# Editing a minibinder against a DUF126 domain-containing protein

The target is a DUF126 domain-containing protein from Alphaproteobacteria.

Target sequence: MIRARILHGGAAQGEVLALDAPLSFWGAFDPRTGEIIDIHHPQKGVRIAGTILMMRETRGSGTAPGGMAEAIRLGTAPAAIILTKPDINLTIGALVAEVLYGKTCPVLSLDEESYAGLAVEQALAVHADGTITPLPRAVPG

Starting binder: MDEEERKEEEERLKKKLIEALKRIVKILKDYNRGEPEEVANFISEFFEHVLRRGGIEFDEEFMKELYEAMMEALSE

Nothing here is measured: all structures and binding effects are computational predictions.

## I27->L

Consider I27->L in the binder's first helix, where isoleucine rests against the target's I88 and I92. Does it raise, lower or preserve predicted binding?

It raises it, and this candidate becomes the parent sequence. L27 keeps only the I88 contact, so the contacts do not explain the gain. Leucine's greater preference for helices may contribute.

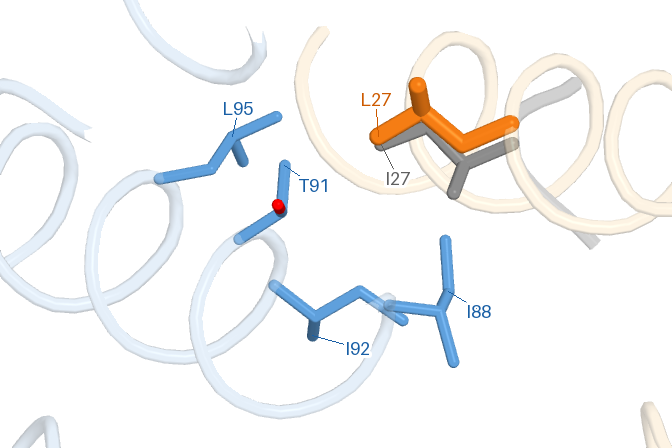
I27->L beside target I88, T91, I92 and L95, with the old side chain gray, the new one orange and target residues blue. Only one of the repeated predictions is pictured each time, with dashes for its possible hydrogen bonds; the discussion ignores those that don't recur across predictions.

## R53->N

R53, in the binder's second helix, grazes the target's E70 and R73. What consequence would you predict from R53->N for target engagement?

Probably weaker engagement, so the parent sequence stays. N53 lies against target R73 and Y101, while binder L51 loses target L100. Short, neutral asparagine may suit the position near E70 less well than a longer polar side chain.

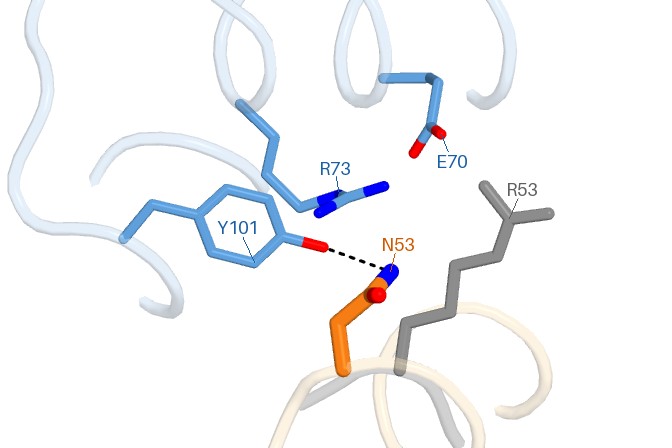
R53->N with target E70, R73 and Y101.

## L27->V and F46->L

Binder L27 touches target I88, and F46, in the second helix, touches target V96. Is complex formation favoured or disfavoured by L27->V with F46->L?

It is predicted to be favoured, and both edits carry forward. V27 reaches target I88 and I92, while L46 meets P65. Binder K16, E19 and I24 gain target L100, V99 and V96, respectively, although binder L51 loses L100. Smaller hydrophobic side chains may let the first helix settle closer, but neither edit can be credited alone.

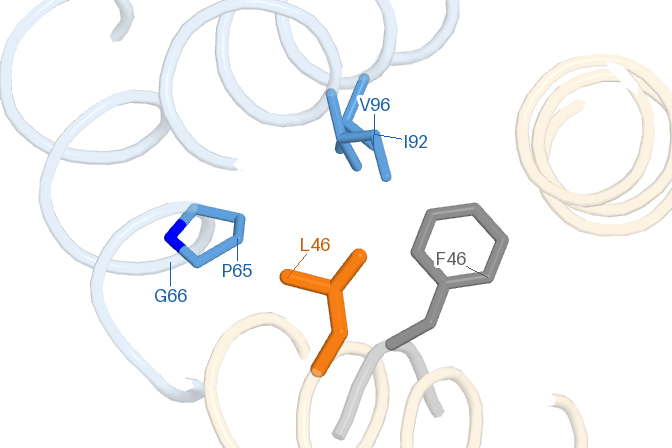
F46->L with target P65, G66, I92 and V96.

## L46->D

Binder L46 sits against target P65. Does the L46->D candidate hold onto the target as well as before in the model?

No, it is predicted to hold on far less well and is dropped. D46 only brushes target T63 and P65, and the binder shifts. Its residues 17, 20 and 21 find new partners, but its K16 and L17 lose target L100 and its E19 loses V99. Burying a negative charge against this nonpolar surface is probably costly.

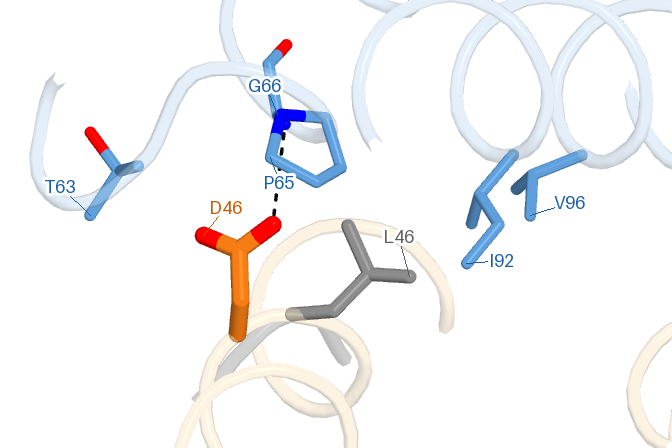
L46->D with target T63, P65, G66, I92 and V96.

## K16->W

K16, in the binder's first helix, leans on target L100. How would you evaluate the effect of K16->W on affinity?

Predicted affinity decreases sharply, and the edit is discarded. The model finds no reliable binding arrangement. Lysine's flexible carbon chain can cover a leucine while its charge stays in water, a fit that rigid tryptophan may not reproduce.

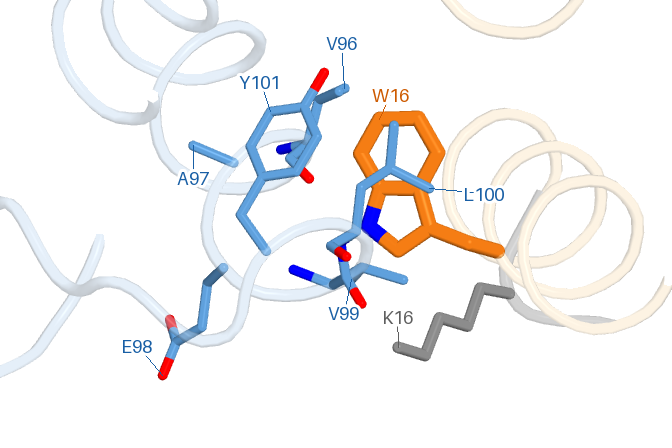
K16->W laid onto the earlier design's pose, near target V99, L100 and Y101.

## R23->I

Binder R23 lies across target L95 and V99. Would R23->I change predicted binding relative to the parent sequence?

Yes, it is predicted to bind far more weakly, so arginine stays. The candidate has no dependable docked position. Although both target residues are hydrophobic, short, branched isoleucine may lack the reach to cover them.

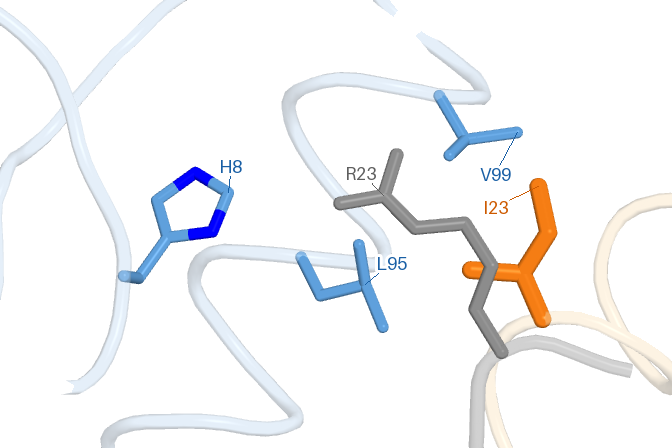
R23->I with target H8, L95 and V99.

## Y31->K

Consider Y31->K, late in the binder's first helix, where tyrosine contacts target I88. Does it raise, lower or preserve predicted binding?

It lowers it greatly and is not kept. The binder can no longer be placed with confidence. The aromatic ring probably gives I88 a broad cover that slender, charged lysine cannot supply.

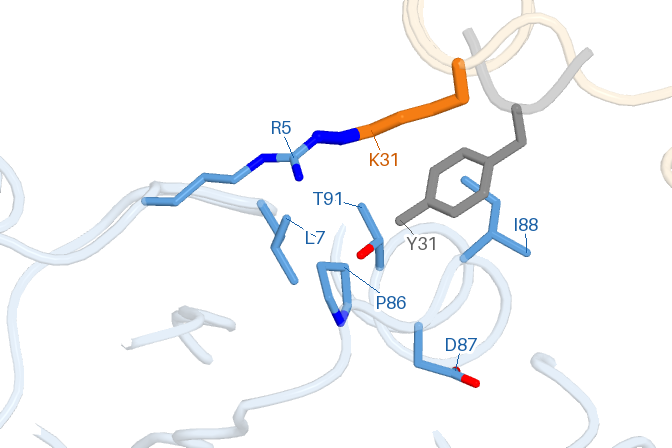
Y31->K with target L7, P86, D87 and I88.

## D2->S

D2, in a loop at the start of the binder, makes no lasting target contact. What do you expect D2->S to do to engagement?

Probably no change in engagement, and the parent sequence stands. S2 makes no lasting contact either, which likely explains why losing the charge matters little.

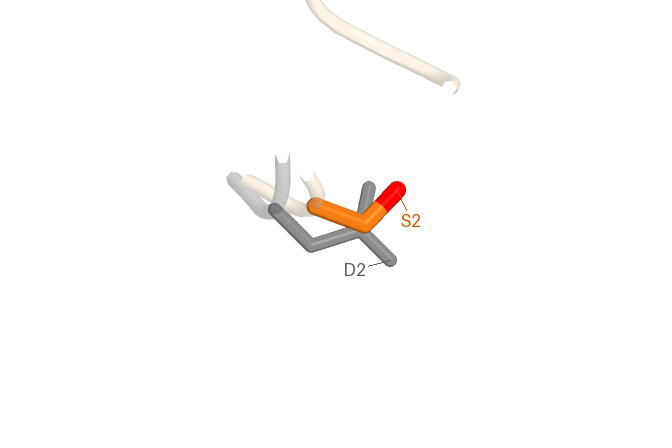
D2->S, with no target residue close enough to draw.

## R53->Q

Binder R53 now rests against target E70. Is complex formation favoured or disfavoured by R53->Q?

Neither; predicted formation is about the same, and R53 remains. Q53 lightly touches target E70 and R73, so a positive charge seems unnecessary here. Glutamine's extra length may explain why it is tolerated where asparagine is not, though the two are tested in different parent sequences.

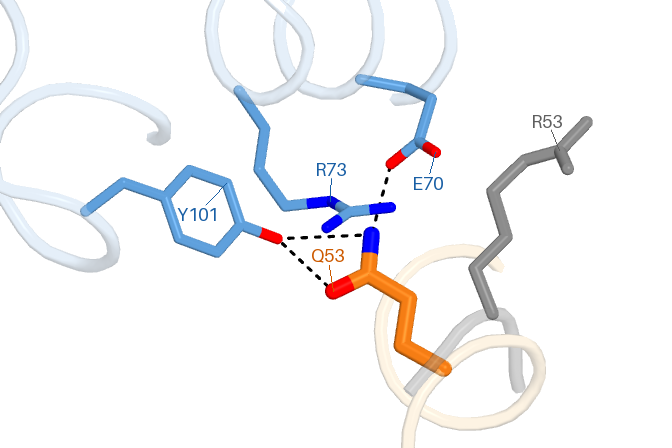
R53->Q with target E70, R73 and Y101.

## V27->L and H49->Q

Binder V27 contacts target I88 and I92, and H49, in the second helix, contacts target G66. With V27->L and H49->Q, does the modelled binder hold on as well as before?

Yes, about as well in the prediction, and neither edit is adopted. L27 keeps only I88, and Q49 skims G66. Binder E19 loses target V99, and binder L28 loses target I92. These contacts may be dispensable, or the edits may offset each other.

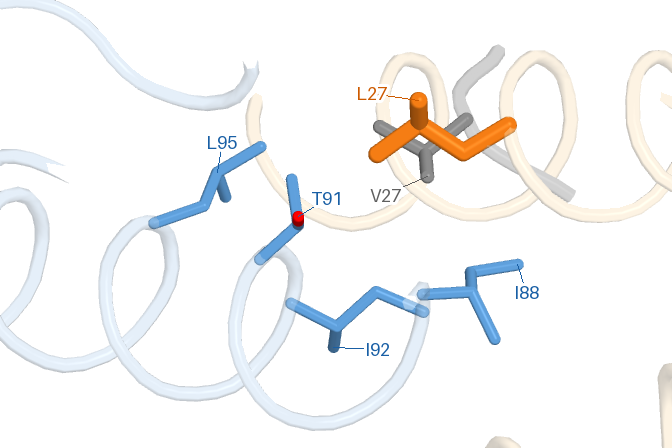
V27->L with target I88, T91, I92 and L95.

## L28->I

Binder L28 nestles against target I88 and I92. What effect does L28->I have on computed affinity?

Computed affinity falls steeply, and leucine is retained. No trustworthy complex emerges. The two side chains are the same size, so shape is the likely cause: isoleucine branches next to the backbone and may crowd this site or strain the helix.

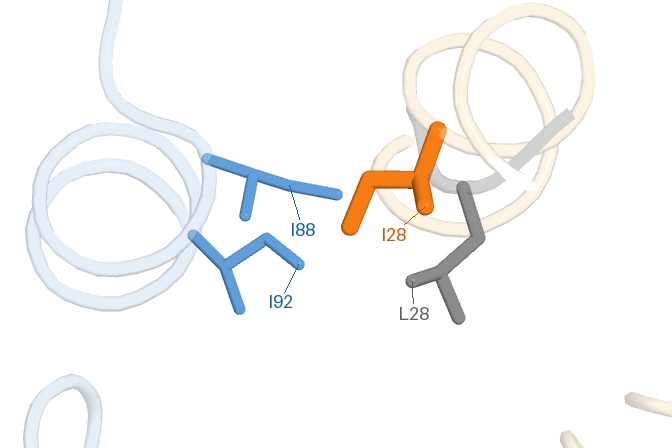
L28->I laid onto the earlier design's pose, with target I88 and I92.

## L17->V

L17, in the binder's first helix, touches target L100. Would L17->V leave the binder binding any differently from the parent sequence in the model?

Yes, it is predicted to bind more strongly, and this candidate becomes the parent sequence. V17 only grazes L100, but the second helix's contacts rearrange. Binder L46 trades target P65 for V96, binder H49 trades target G66 for A69 and E70, and binder R53 leaves E70. The benefit may be indirect, with the smaller side chain letting the helices seat differently.

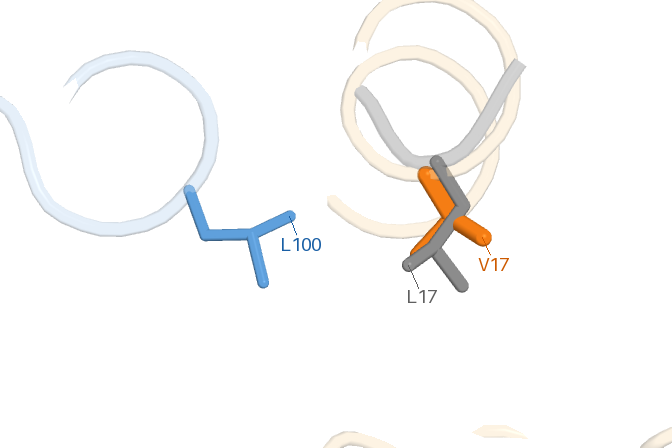
L17->V beside target L100.

## K16->M and R23->Q

Consider K16->M with R23->Q, where the binder's lysine touches target L100 and its arginine touches target L95. Does the pair raise, lower or preserve predicted binding?

It lowers it greatly, and both edits are dropped. The model cannot settle on a complex. Both replacements are flexible but neutral, so charge may matter as well as reach, though the two effects cannot be separated.

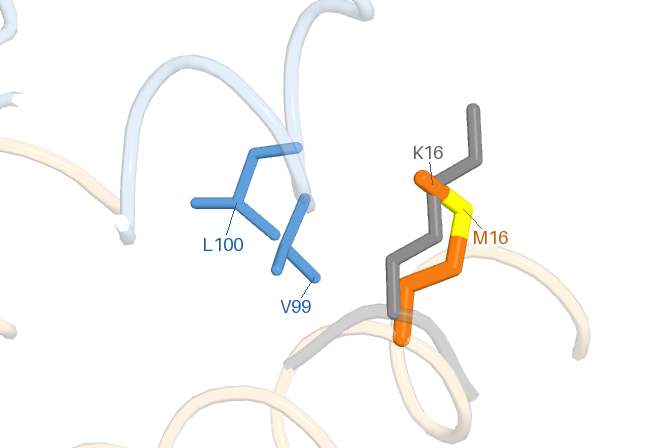
K16->M with target V99 and L100.

## K16->H and E19->W

Binder K16 and E19 rest on target L100 and V99, respectively. What would you predict for engagement after K16->H with E19->W?

Probably much weaker engagement, leaving the parent sequence unchanged. No convincing bound arrangement appears. Rings may fit this edge less well than flexible, charged chains, but either edit could be responsible.

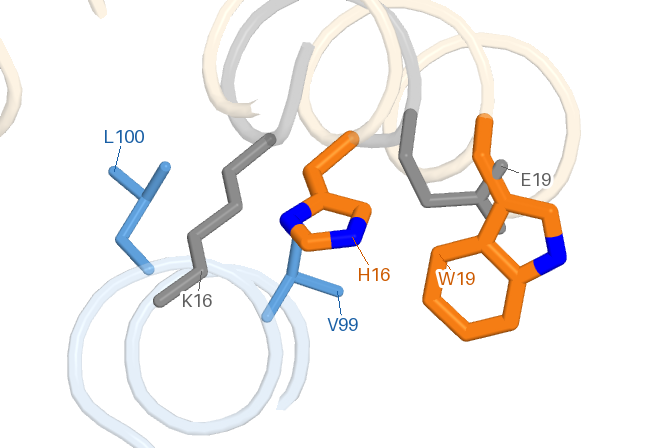
K16->H and E19->W with target V99 and L100.

## Y31->G and R52->V

Binder Y31 covers target I88, while R52, in the second helix, has no persistent target contact. Is complex formation favoured or disfavoured by Y31->G with R52->V?

It is predicted to be strongly disfavoured, and neither edit is kept. The binder's placement becomes uncertain. Glycine removes the ring and tends to loosen helices, a plausible cause given Y31->K, although valine may also contribute.

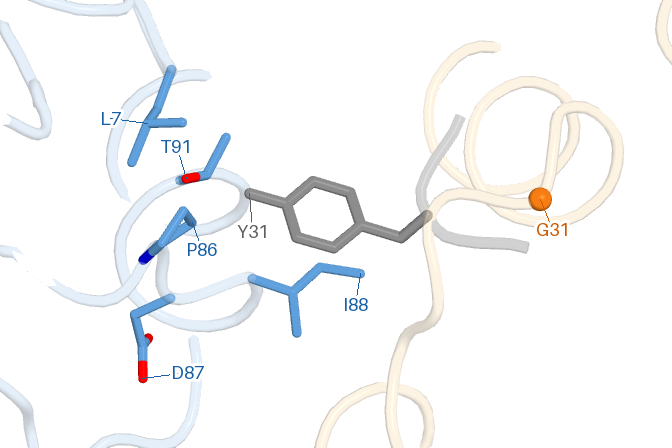
Y31->G laid onto the earlier design's pose, with target L7, P86 and I88.

## E19->F and R53->K

Binder E19 touches target V99, and binder R53 now lies against target Y101. Does the candidate with E19->F and R53->K hold on as well as before in the model?

No, it is predicted to hold on far less well and is set aside. F19 still touches V99, but K53 only brushes target E70. Binder H49 loses target A69 and E70 and its hydrogen bond to Y101. Disruption of this cluster may explain the drop, though it cannot be assigned to one edit.

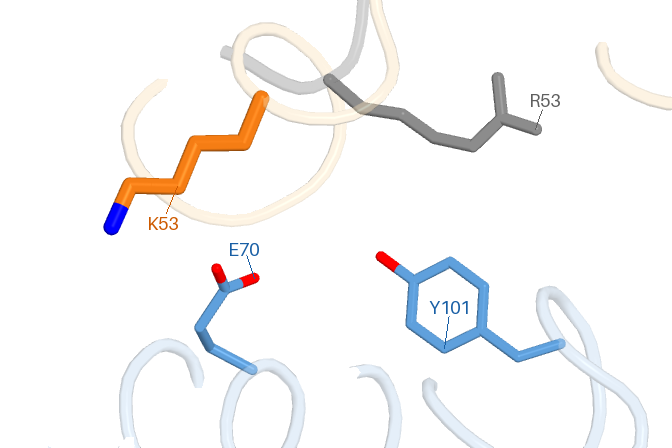
R53->K with target E70 and Y101.

## H49->F

Binder H49 contacts target A69, E70 and Y101, hydrogen bonding to the tyrosine. How do you expect H49->F to affect affinity?

Predicted affinity decreases sharply, so histidine stays. F49 rests on target G66 instead, and binder R53 loses Y101. Phenylalanine offers a ring but cannot make the hydrogen bond. Polarity probably matters here, consistent with glutamine being tolerated in an earlier paired edit.

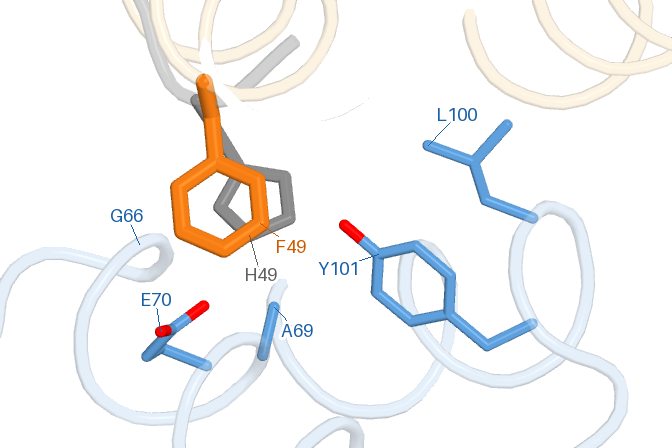
H49->F with target G66, A69, E70 and Y101.

## What this target wants from a binder

The best design carries L17->V, I27->V (by way of leucine) and F46->L. It is predicted to bind far better than the starting binder, with a confidently modelled interface.

Final binder: MDEEERKEEEERLKKKVIEALKRIVKVLKDYNRGEPEEVANFISELFEHVLRRGGIEFDEEFMKELYEAMMEALSE

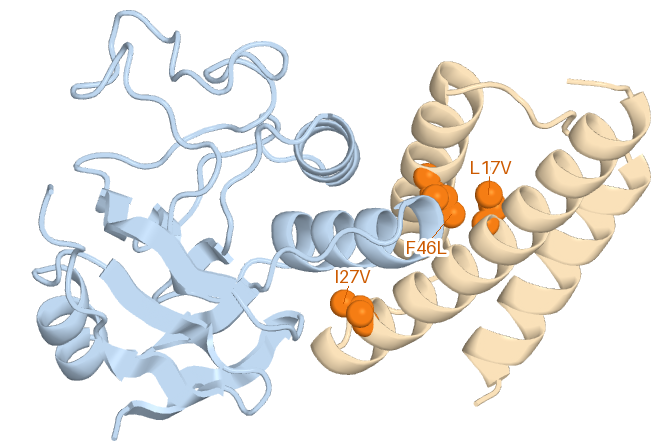
The final complex, with the target pale blue, the binder pale orange and side chains that differ from the start as orange spheres.

The predictions favour a binder whose first helix follows the target's hydrophobic stripe of I88, I92, L95, V96, V99 and L100. At one end, they favour the binder's aromatic Y31, leucine at 28 and valine or leucine at 27. At the other, they favour long, flexible, charged side chains at 16 and 23, with compact valine at 17. Glutamate at 19 also looks worth keeping, though it is only changed in pairs. Binder A20 and I24 fill out the stripe but are never edited.

On the binder's second helix, the untested F42 covers target P65, N89 and I92. The predictions favour a hydrophobic residue at 46, polar histidine at 49 to hydrogen bond with target Y101, and a long polar residue such as arginine at 53.

They disfavour a negative charge at binder position 46, isoleucine at 23 or 28, tryptophan at 16, phenylalanine at 49 and loss of the ring at 31. Even on this largely nonpolar surface, side-chain shape and well-placed polar groups appear to count for more than added hydrophobic bulk.